# A helical minibinder for putative internal virion protein A

The target is putative internal virion protein A from an unclassified Studiervirinae phage, and the sequence used may be just one domain of it. The site runs from a helical patch, where hydrophobic side chains lie beside charged ones, across several strands to an acidic loop.

Target sequence: MVKREFSIVPASIEHLREILTHLSEEDVAECTLSLGEDFRERVIEFHPQIQNMTALVSKSGITFAIGSVQPQNVVWMLTSKYVRNLSKEERRDVFKLMQGHLKSQLAIHGQLYNHVHENTVSHIKFLEAMGAEFGEKDEQGWIPFVLR

Starting binder, 72 residues: SALEELYERVLKIAEKYVPDPKEAEELSQQVLIFGSPIVVSVEKRGEVDEKDIKLLDRLAKRIRKFRKRFLK

Computed backbone of the complex, before any changes:
Amino acid sequence: MVKREFSIVPASIEHLREILTHLSEEDVAECTLSLGEDFRERVIEFHPQIQNMTALVSKSGITFAIGSVQPQNVVWMLTSKYVRNLSKEERRDVFKLMQGHLKSQLAIHGQLYNHVHENTVSHIKFLEAMGAEFGEKDEQGWIPFVLR
Amino acid sequence: SALEELYERVLKIAEKYVPDPKEAEELSQQVLIFGSPIVVSVEKRGEVDEKDIKLLDRLAKRIRKFRKRFLK
Repeated sequence: MVKREFSIVPASIEHLREILTHLSEEDVAECTLSLGEDFRERVIEFHPQIQNMTALVSKSGITFAIGSVQPQNVVWMLTSKYVRNLSKEERRDVFKLMQGHLKSQLAIHGQLYNHVHENTVSHIKFLEAMGAEFGEKDEQGWIPFVLR
Repeated sequence: SALEELYERVLKIAEKYVPDPKEAEELSQQVLIFGSPIVVSVEKRGEVDEKDIKLLDRLAKRIRKFRKRFLK
């Protein structure tokens, strides 16, 4: 069994286009709720204003996740549909990489926050594992969170 | 301009949810930050769409609760 190796690298527009092409179903739904049906073009149009965007990539060059911290400590992340095919060992490796990156971002920014939709279960579980504090769900299903 | 229209519309949304003028201005600024992909789209496309106003209205409602919980 060949285990894939992963790293976090500075992201390019090409990484962003790749992730948007292969976006997880949960992220498609959440992005549509927040940015409408043309969210992919809006994210691409917004790209020049994204600071320090990073991508989680395999050694073979496949993009599995992308994220950034926007002004006022607003954190966001998008994941590929291929994340569901990671082995248990690969998930552990990816989690450790992302945890280390998050720790680095928290050292820079102090805290990170945003909101996640209740239907985006994979992100909620990830945020729980990263130690996020959750607020009350609003009537539209959005749940605020903070990472410290 | 389309951006001036957008800023005016977002301020009116914030005023609907927060009666104090200073707090409404703060909320409107936060809505524009969290909704910046929409702001960039309005700037590039040169128009304010009612579907975007609905998205920003929902965002304002959401941030109002988030702001009180985590930004006190």

The binder's second helix faces target Leu35, Arg42, Glu45 and Phe46 and reaches Val74 and Tyr113. Its third helix runs from target Leu35 and Arg42 toward His115, Gln140, Trp142 and Pro144. All structures here are computed, and every verdict on binding comes from a prediction about the interface, not a measurement. Each trial edits the template, the best binder so far, and is compared with it.

## Trial 1: Arg62Asn

Arg62Asn, in the third helix, is predicted to be strongly damaging. The arginine hydrogen-bonds to target His115 and packs against both that ring and Trp142. Asparagine keeps the Trp142 contact but leaves His115 and bonds to target Asp138 instead. The new bond evidently does not compensate, perhaps because a polar amide sits poorly beside these rings. The starting design remains the template.

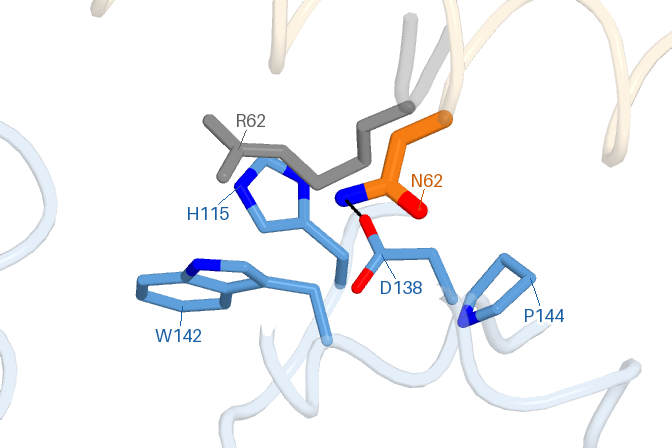
Arg62Asn beside target His115, Asp138 and Trp142, with the old side chain gray, the new one orange and target residues blue. In every panel, a dashed line is a polar contact in that particular model; the discussion ignores those that don't recur across predictions.

## Trial 2: Arg58Asn

The prediction for Arg58Asn is advantageous. In the third helix, Arg58 only rests against target Gln140, whereas asparagine keeps that contact and adds a hydrogen bond. Amides can both donate and accept such bonds, so a short, neutral one plausibly makes a good partner for glutamine. This variant becomes the template.

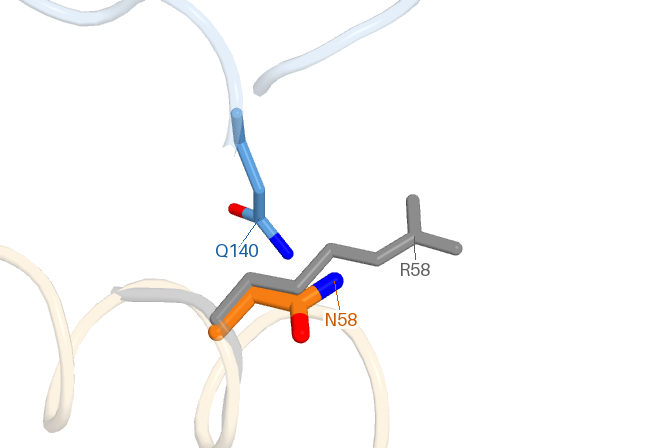
Arg58Asn with target Gln140.

## Trial 3: Arg69Glu

Arg69Glu, late in the third helix, is predicted to be tolerated. The arginine just grazes target Glu133. Glutamate lies against target Gly135 and Glu136 and bonds to the latter's backbone, while binder Lys65 gains a salt bridge to Glu136. The new carboxylate also sits near Glu136's own negative charge, which may cancel these gains. The template keeps Arg69.

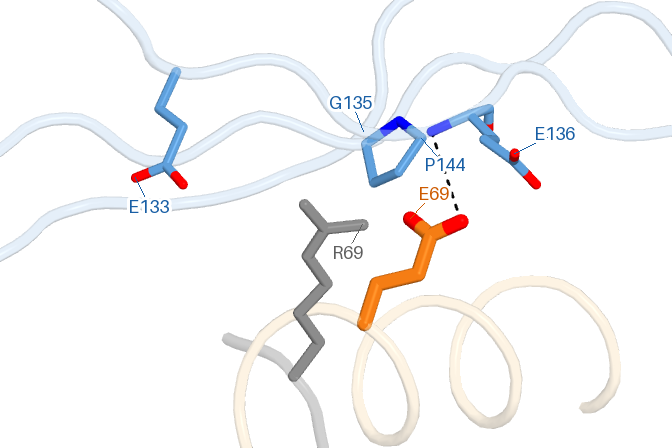
Arg69Glu near target Glu133, Gly135 and Glu136.

## Trial 4: Leu55Tyr + Leu71Gln

Together, Leu55Tyr + Leu71Gln leave predicted binding about the same. In the third helix, position 55 trades its contact with target Leu35 for contacts with Ser34 and Trp142. In the binder's tail, glutamine gives up the leucine's contact with target Tyr113. Both edits could be harmless, or their effects could offset each other. Neither is kept.

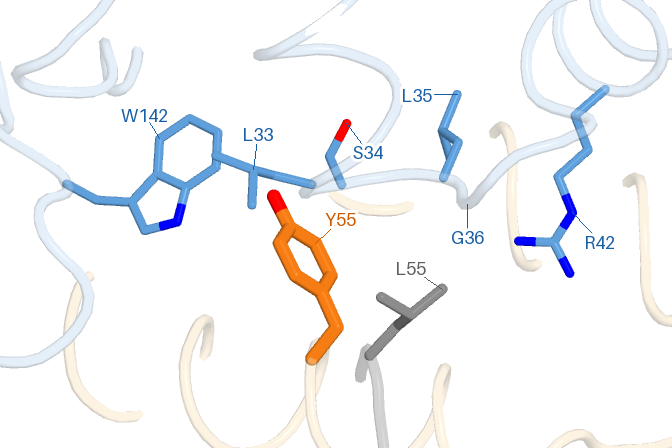
Leu55Tyr among target Ser34, Leu35 and Trp142.

## Trial 5: Phe70Leu

Phe70Leu is predicted to be tolerated. Near the end of the third helix, the ring spreads over target Glu133, Gly135, Pro144 and Val146, while leucine reaches only Val146. The ring's wider coverage therefore seems dispensable, at least while a hydrophobic side chain remains. Phe70 stays.

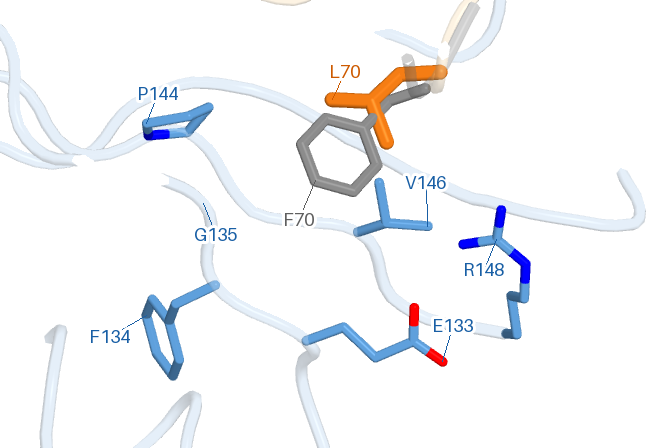
Phe70Leu near target Gly135, Pro144 and Val146.

## Trial 6: Ser41Ala

Ser41Ala makes no appreciable difference to the prediction. Serine and alanine both rest against target Arg42 from the second helix, suggesting that the hydroxyl contributes little in this template. The edit is not carried forward.

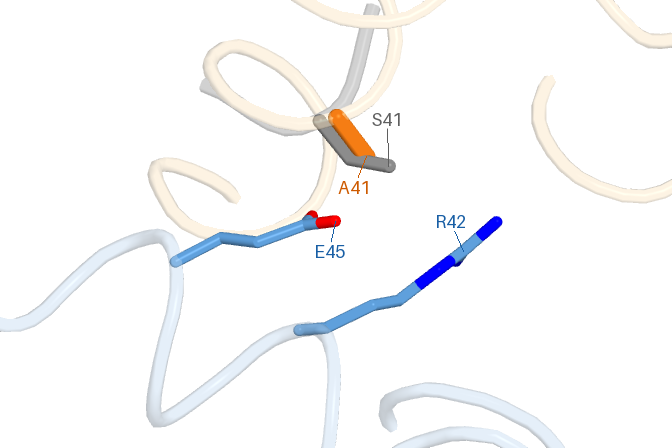
Ser41Ala beside target Arg42 and Glu45.

## Trial 7: Asp52Asn + Leu55Arg

The pair Asp52Asn + Leu55Arg is predicted to be severely damaging. In the third helix, Asp52's salt bridge to target Arg42 becomes a neutral hydrogen bond. Arg55 still touches target Leu35 but brings a positive charge close to Arg42. An attraction is thus removed and a likely repulsion added at the same target residue, though their shares of the loss cannot be separated. Both edits are dropped.

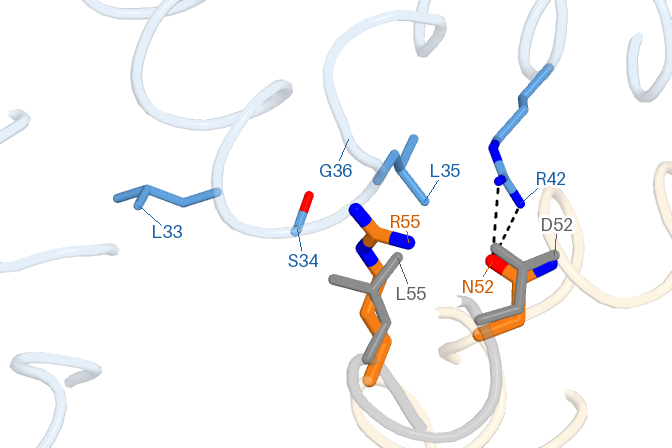
Asp52Asn + Leu55Arg around target Leu35 and Arg42.

## Trial 8: Pro37Asp

Pro37Asp is expected to be highly damaging. The proline, in the second helix, nestles against target Leu35 and Phe46. Aspartate touches both and reaches target Arg42, but without forming a salt bridge, and binder Arg45 loses its bridges to target Asp38 and Glu45. Pressing a carboxylate against hydrophobic side chains probably costs it water with little in return. Pro37 is retained.

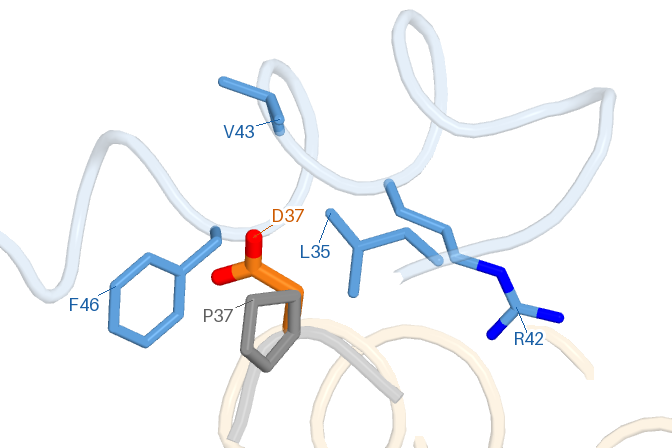
Pro37Asp among target Leu35, Arg42 and Phe46.

## Trial 9: Arg62Phe

Arg62Phe is predicted to be damaging. Like the arginine, the ring contacts target His115 and Trp142, and it extends to Ile143 and Pro144 as well. The contacts do not explain the loss, although a rigid, bulky ring may fit awkwardly here. The template is unchanged.

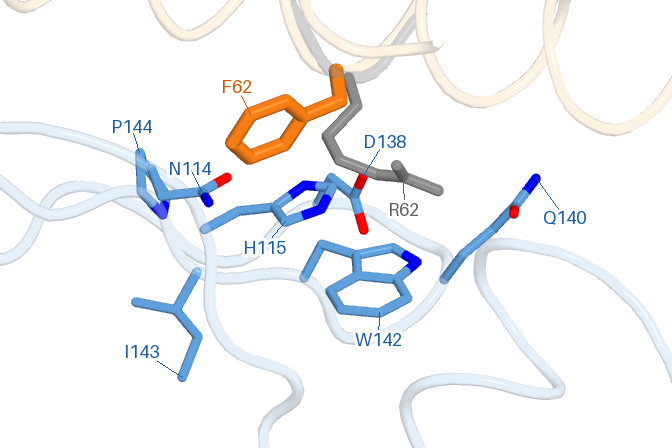
Arg62Phe with target His115, Trp142, Ile143 and Pro144.

## Trial 10: Lys44Thr + Arg62Ile

With Lys44Thr + Arg62Ile, the predicted effect is strongly damaging. In the template, Lys44 of the second helix lies against target Glu45, and Arg62 against His115 and Trp142. The variant cannot be placed reliably on the target, so its contacts are unknown. Both new residues are beta-branched and less suited to helices, but neither can be singled out, and neither is kept.

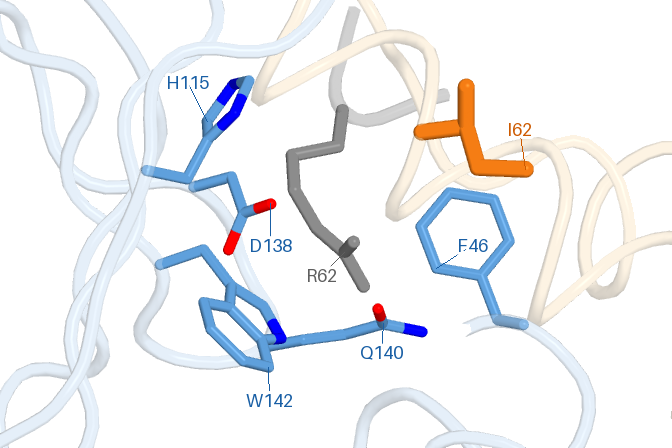
Arg62Ile near target His115 and Trp142, with the variant laid onto the template's pose.

## Trial 11: Ile38Phe

The prediction marks Ile38Phe as tolerated. This second-helix position keeps its contact with target Leu35, and the ring also reaches Arg42. Binder Ser41 gains hydrogen bonds to target Arg42 and Glu45. There appears to be room for a larger hydrophobic group, but the extra contacts bring no clear benefit, and Ile38 stays.

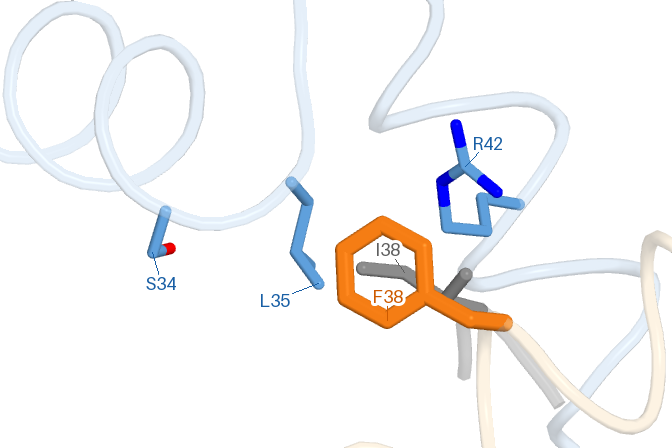
Ile38Phe beside target Leu35 and Arg42.

## Trial 12: Ser36Leu + Asp52Trp

Ser36Leu + Asp52Trp is predicted to be very damaging. Leucine, in the second helix, touches target Phe46 as serine does. Tryptophan lies against target Arg42 but cannot supply the aspartate's salt bridge, and binder Arg45 loses its bridge to target Asp38. Lost charge pairing is a plausible cause, as is added bulk at either position. The pair is discarded.

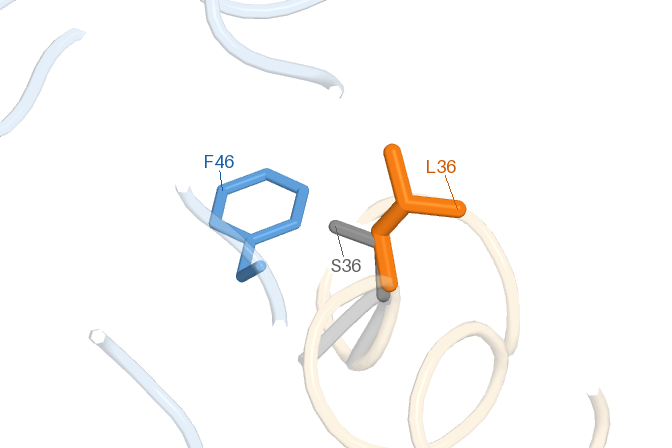
Ser36Leu against target Phe46.

## Trial 13: Arg45Glu

Reversing a second-helix charge with Arg45Glu is predicted to be damaging. The binder's arginine forms salt bridges with target Asp38, Glu41 and Glu45, despite lying near target Arg42. Glutamate loses them and sets its charge close to target Glu45. The acidic character of this face seems to outweigh its nearby arginine. The template keeps Arg45.

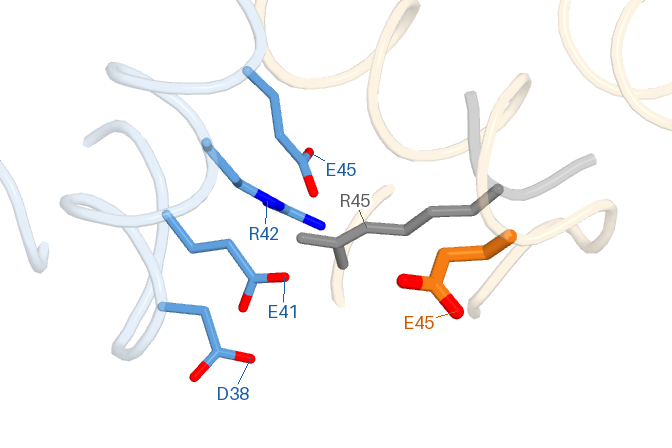
Binder edit Arg45Glu facing target Asp38, Glu41, Arg42 and Glu45.

## Trial 14: Ser41Ala + Leu56Ala

Combining Ser41Ala + Leu56Ala is predicted to be severely damaging. No dependable binding pose emerges. Ser41Ala alone is tolerated on this same template, which points to Leu56Ala or to the combination. Leu56, in the third helix, has no consistent contact with the target, so it may instead help hold the binder's helices together. Neither edit is adopted.

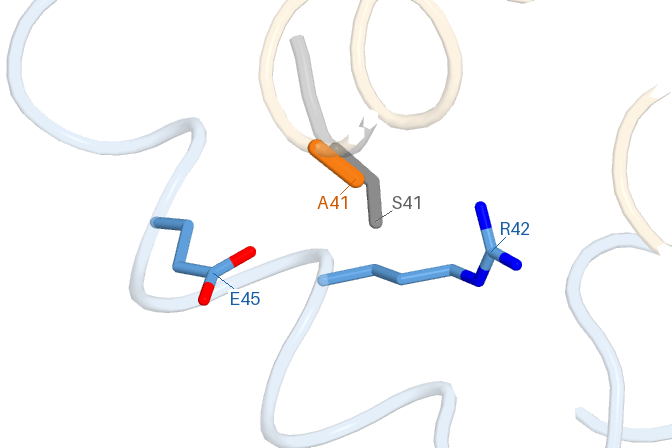
Ser41Ala with target Arg42 and Glu45.

## Trial 15: Ser36Gly + Arg62Ala

Ser36Gly + Arg62Ala is predicted to be advantageous. Glycine only brushes target Phe46, and alanine keeps the contact with target Trp142 while giving up His115. Elsewhere, binder Pro37 gains contact with target Arg42, and binder Lys65 with target Asp138. Smaller side chains may let the helices settle more comfortably, which would fit the poor showing of larger replacements at position 62. Neither edit can take the credit alone, and both enter the template.

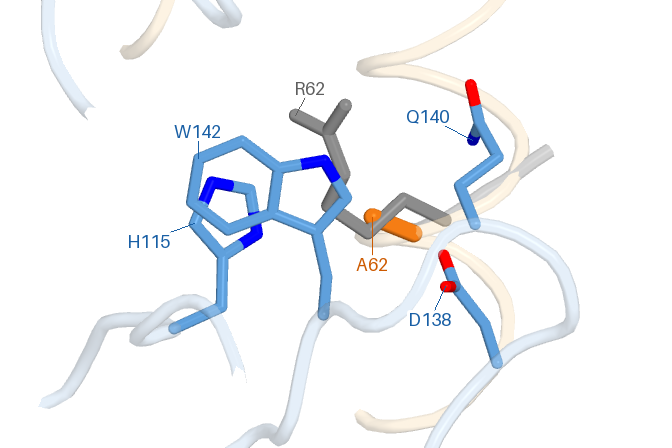
Arg62Ala near target His115 and Trp142.

## Trial 16: Asn58Asp

Asn58Asp, though nearly identical in shape, is predicted to be strongly damaging. The asparagine hydrogen-bonds to target Gln140, including a bond involving backbone, whereas the variant has no trustworthy pose. Aspartate lacks the amide's hydrogen-bond donor and brings negative charge toward a target loop that already holds Asp138 and Glu139. Either could account for the result, and Asn58 stays.

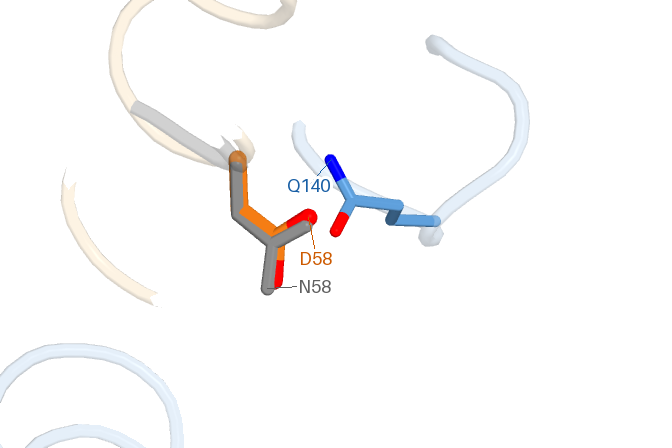
Asn58Asp beside target Gln140, with the variant laid onto the template's pose.

## Trial 17: Leu71Gly

Removing a side chain with Leu71Gly is predicted to be tolerated. In this template the tail leucine only skims target Tyr113, and glycine makes no lasting contact. This agrees with the neutral trial that includes Leu71Gln and suggests a peripheral position. The edit is not kept.

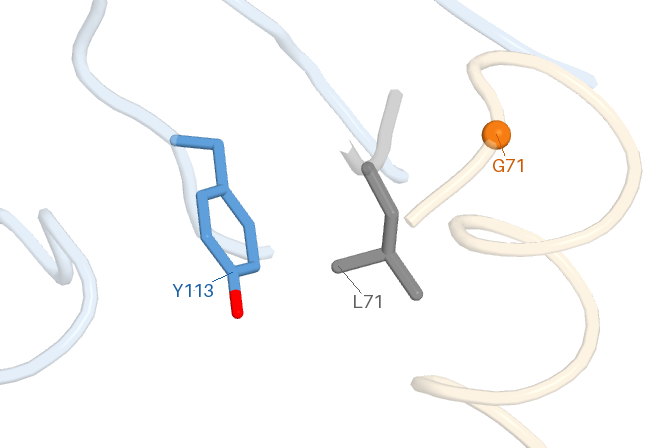
Leu71Gly near target Tyr113.

## Trial 18: Phe66Leu

For Phe66Leu, the predicted effect is advantageous. In the third helix, the ring contacts target Tyr113 and Pro144. Leucine holds both and adds Asn114 and His115, suggesting that a smaller, more flexible hydrophobic group follows the strand surface better. Leu66 joins the template.

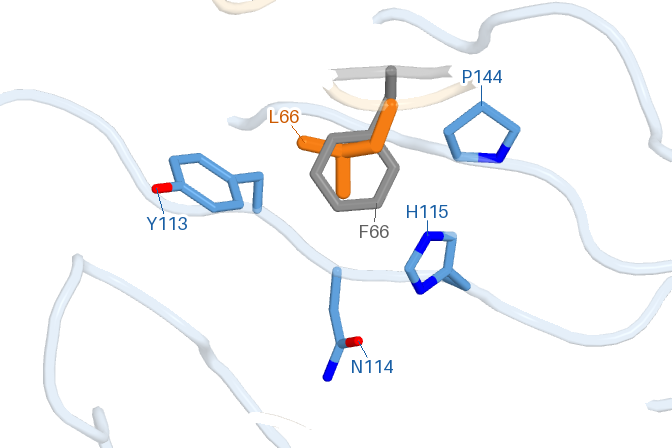
Phe66Leu against target Tyr113, Asn114, His115 and Pro144.

## Trial 19: Phe34Gln

Phe34Gln is predicted to be highly damaging. From the second helix, the ring covers target Val74, Tyr113, Asn114 and His115. With glutamine, the binder no longer finds a convincing position on the target. A flexible polar side chain probably cannot replace this broad nonpolar surface, and the template keeps Phe34.

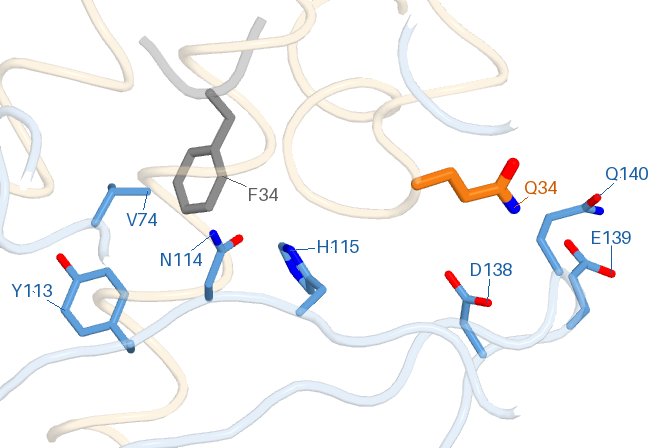
Phe34Gln near target Val74, Tyr113, Asn114 and His115, with the variant laid onto the template's pose.

## The resulting design

The best design carries Ser36Gly + Arg58Asn + Arg62Ala + Phe66Leu. It is predicted to bind far better than the start, and its interface is modelled with confidence.

Final sequence: SALEELYERVLKIAEKYVPDPKEAEELSQQVLIFGGPIVVSVEKRGEVDEKDIKLLDNLAKAIRKLRKRFLK

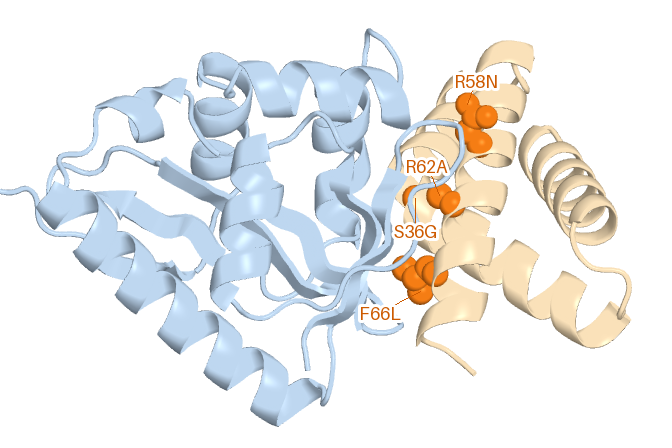
The whole final complex, with the target pale blue, the binder pale orange and side chains that differ from the start as orange spheres.

## What this target wants from a binder

The predictions favor hydrophobic side chains of the appropriate size: binder Phe34 over target Val74 and Tyr113, Leu66 between target Tyr113 and Pro144, and Pro37 against target Leu35 and Phe46. They also favor small residues at binder positions 36 and 62, tested only as a pair, and a neutral amide at 58 near target Gln140.

Charge appears to matter locally. The favored designs keep binder Asp52 paired with target Arg42, although it is never edited alone. Arginine is preferred to glutamate at binder position 45, even though its salt bridges are absent from the final model. Binder positions 38, 41, 69, 70 and 71 accept the replacements tried.

The predictions argue against acids at binder positions 37, 45 and 58, glutamine at 34, and asparagine or phenylalanine at 62. Less directly, they caution against a positive charge at 55 and against trimming Leu56, which may support the fold. Extra contacts alone do not ensure better predicted binding.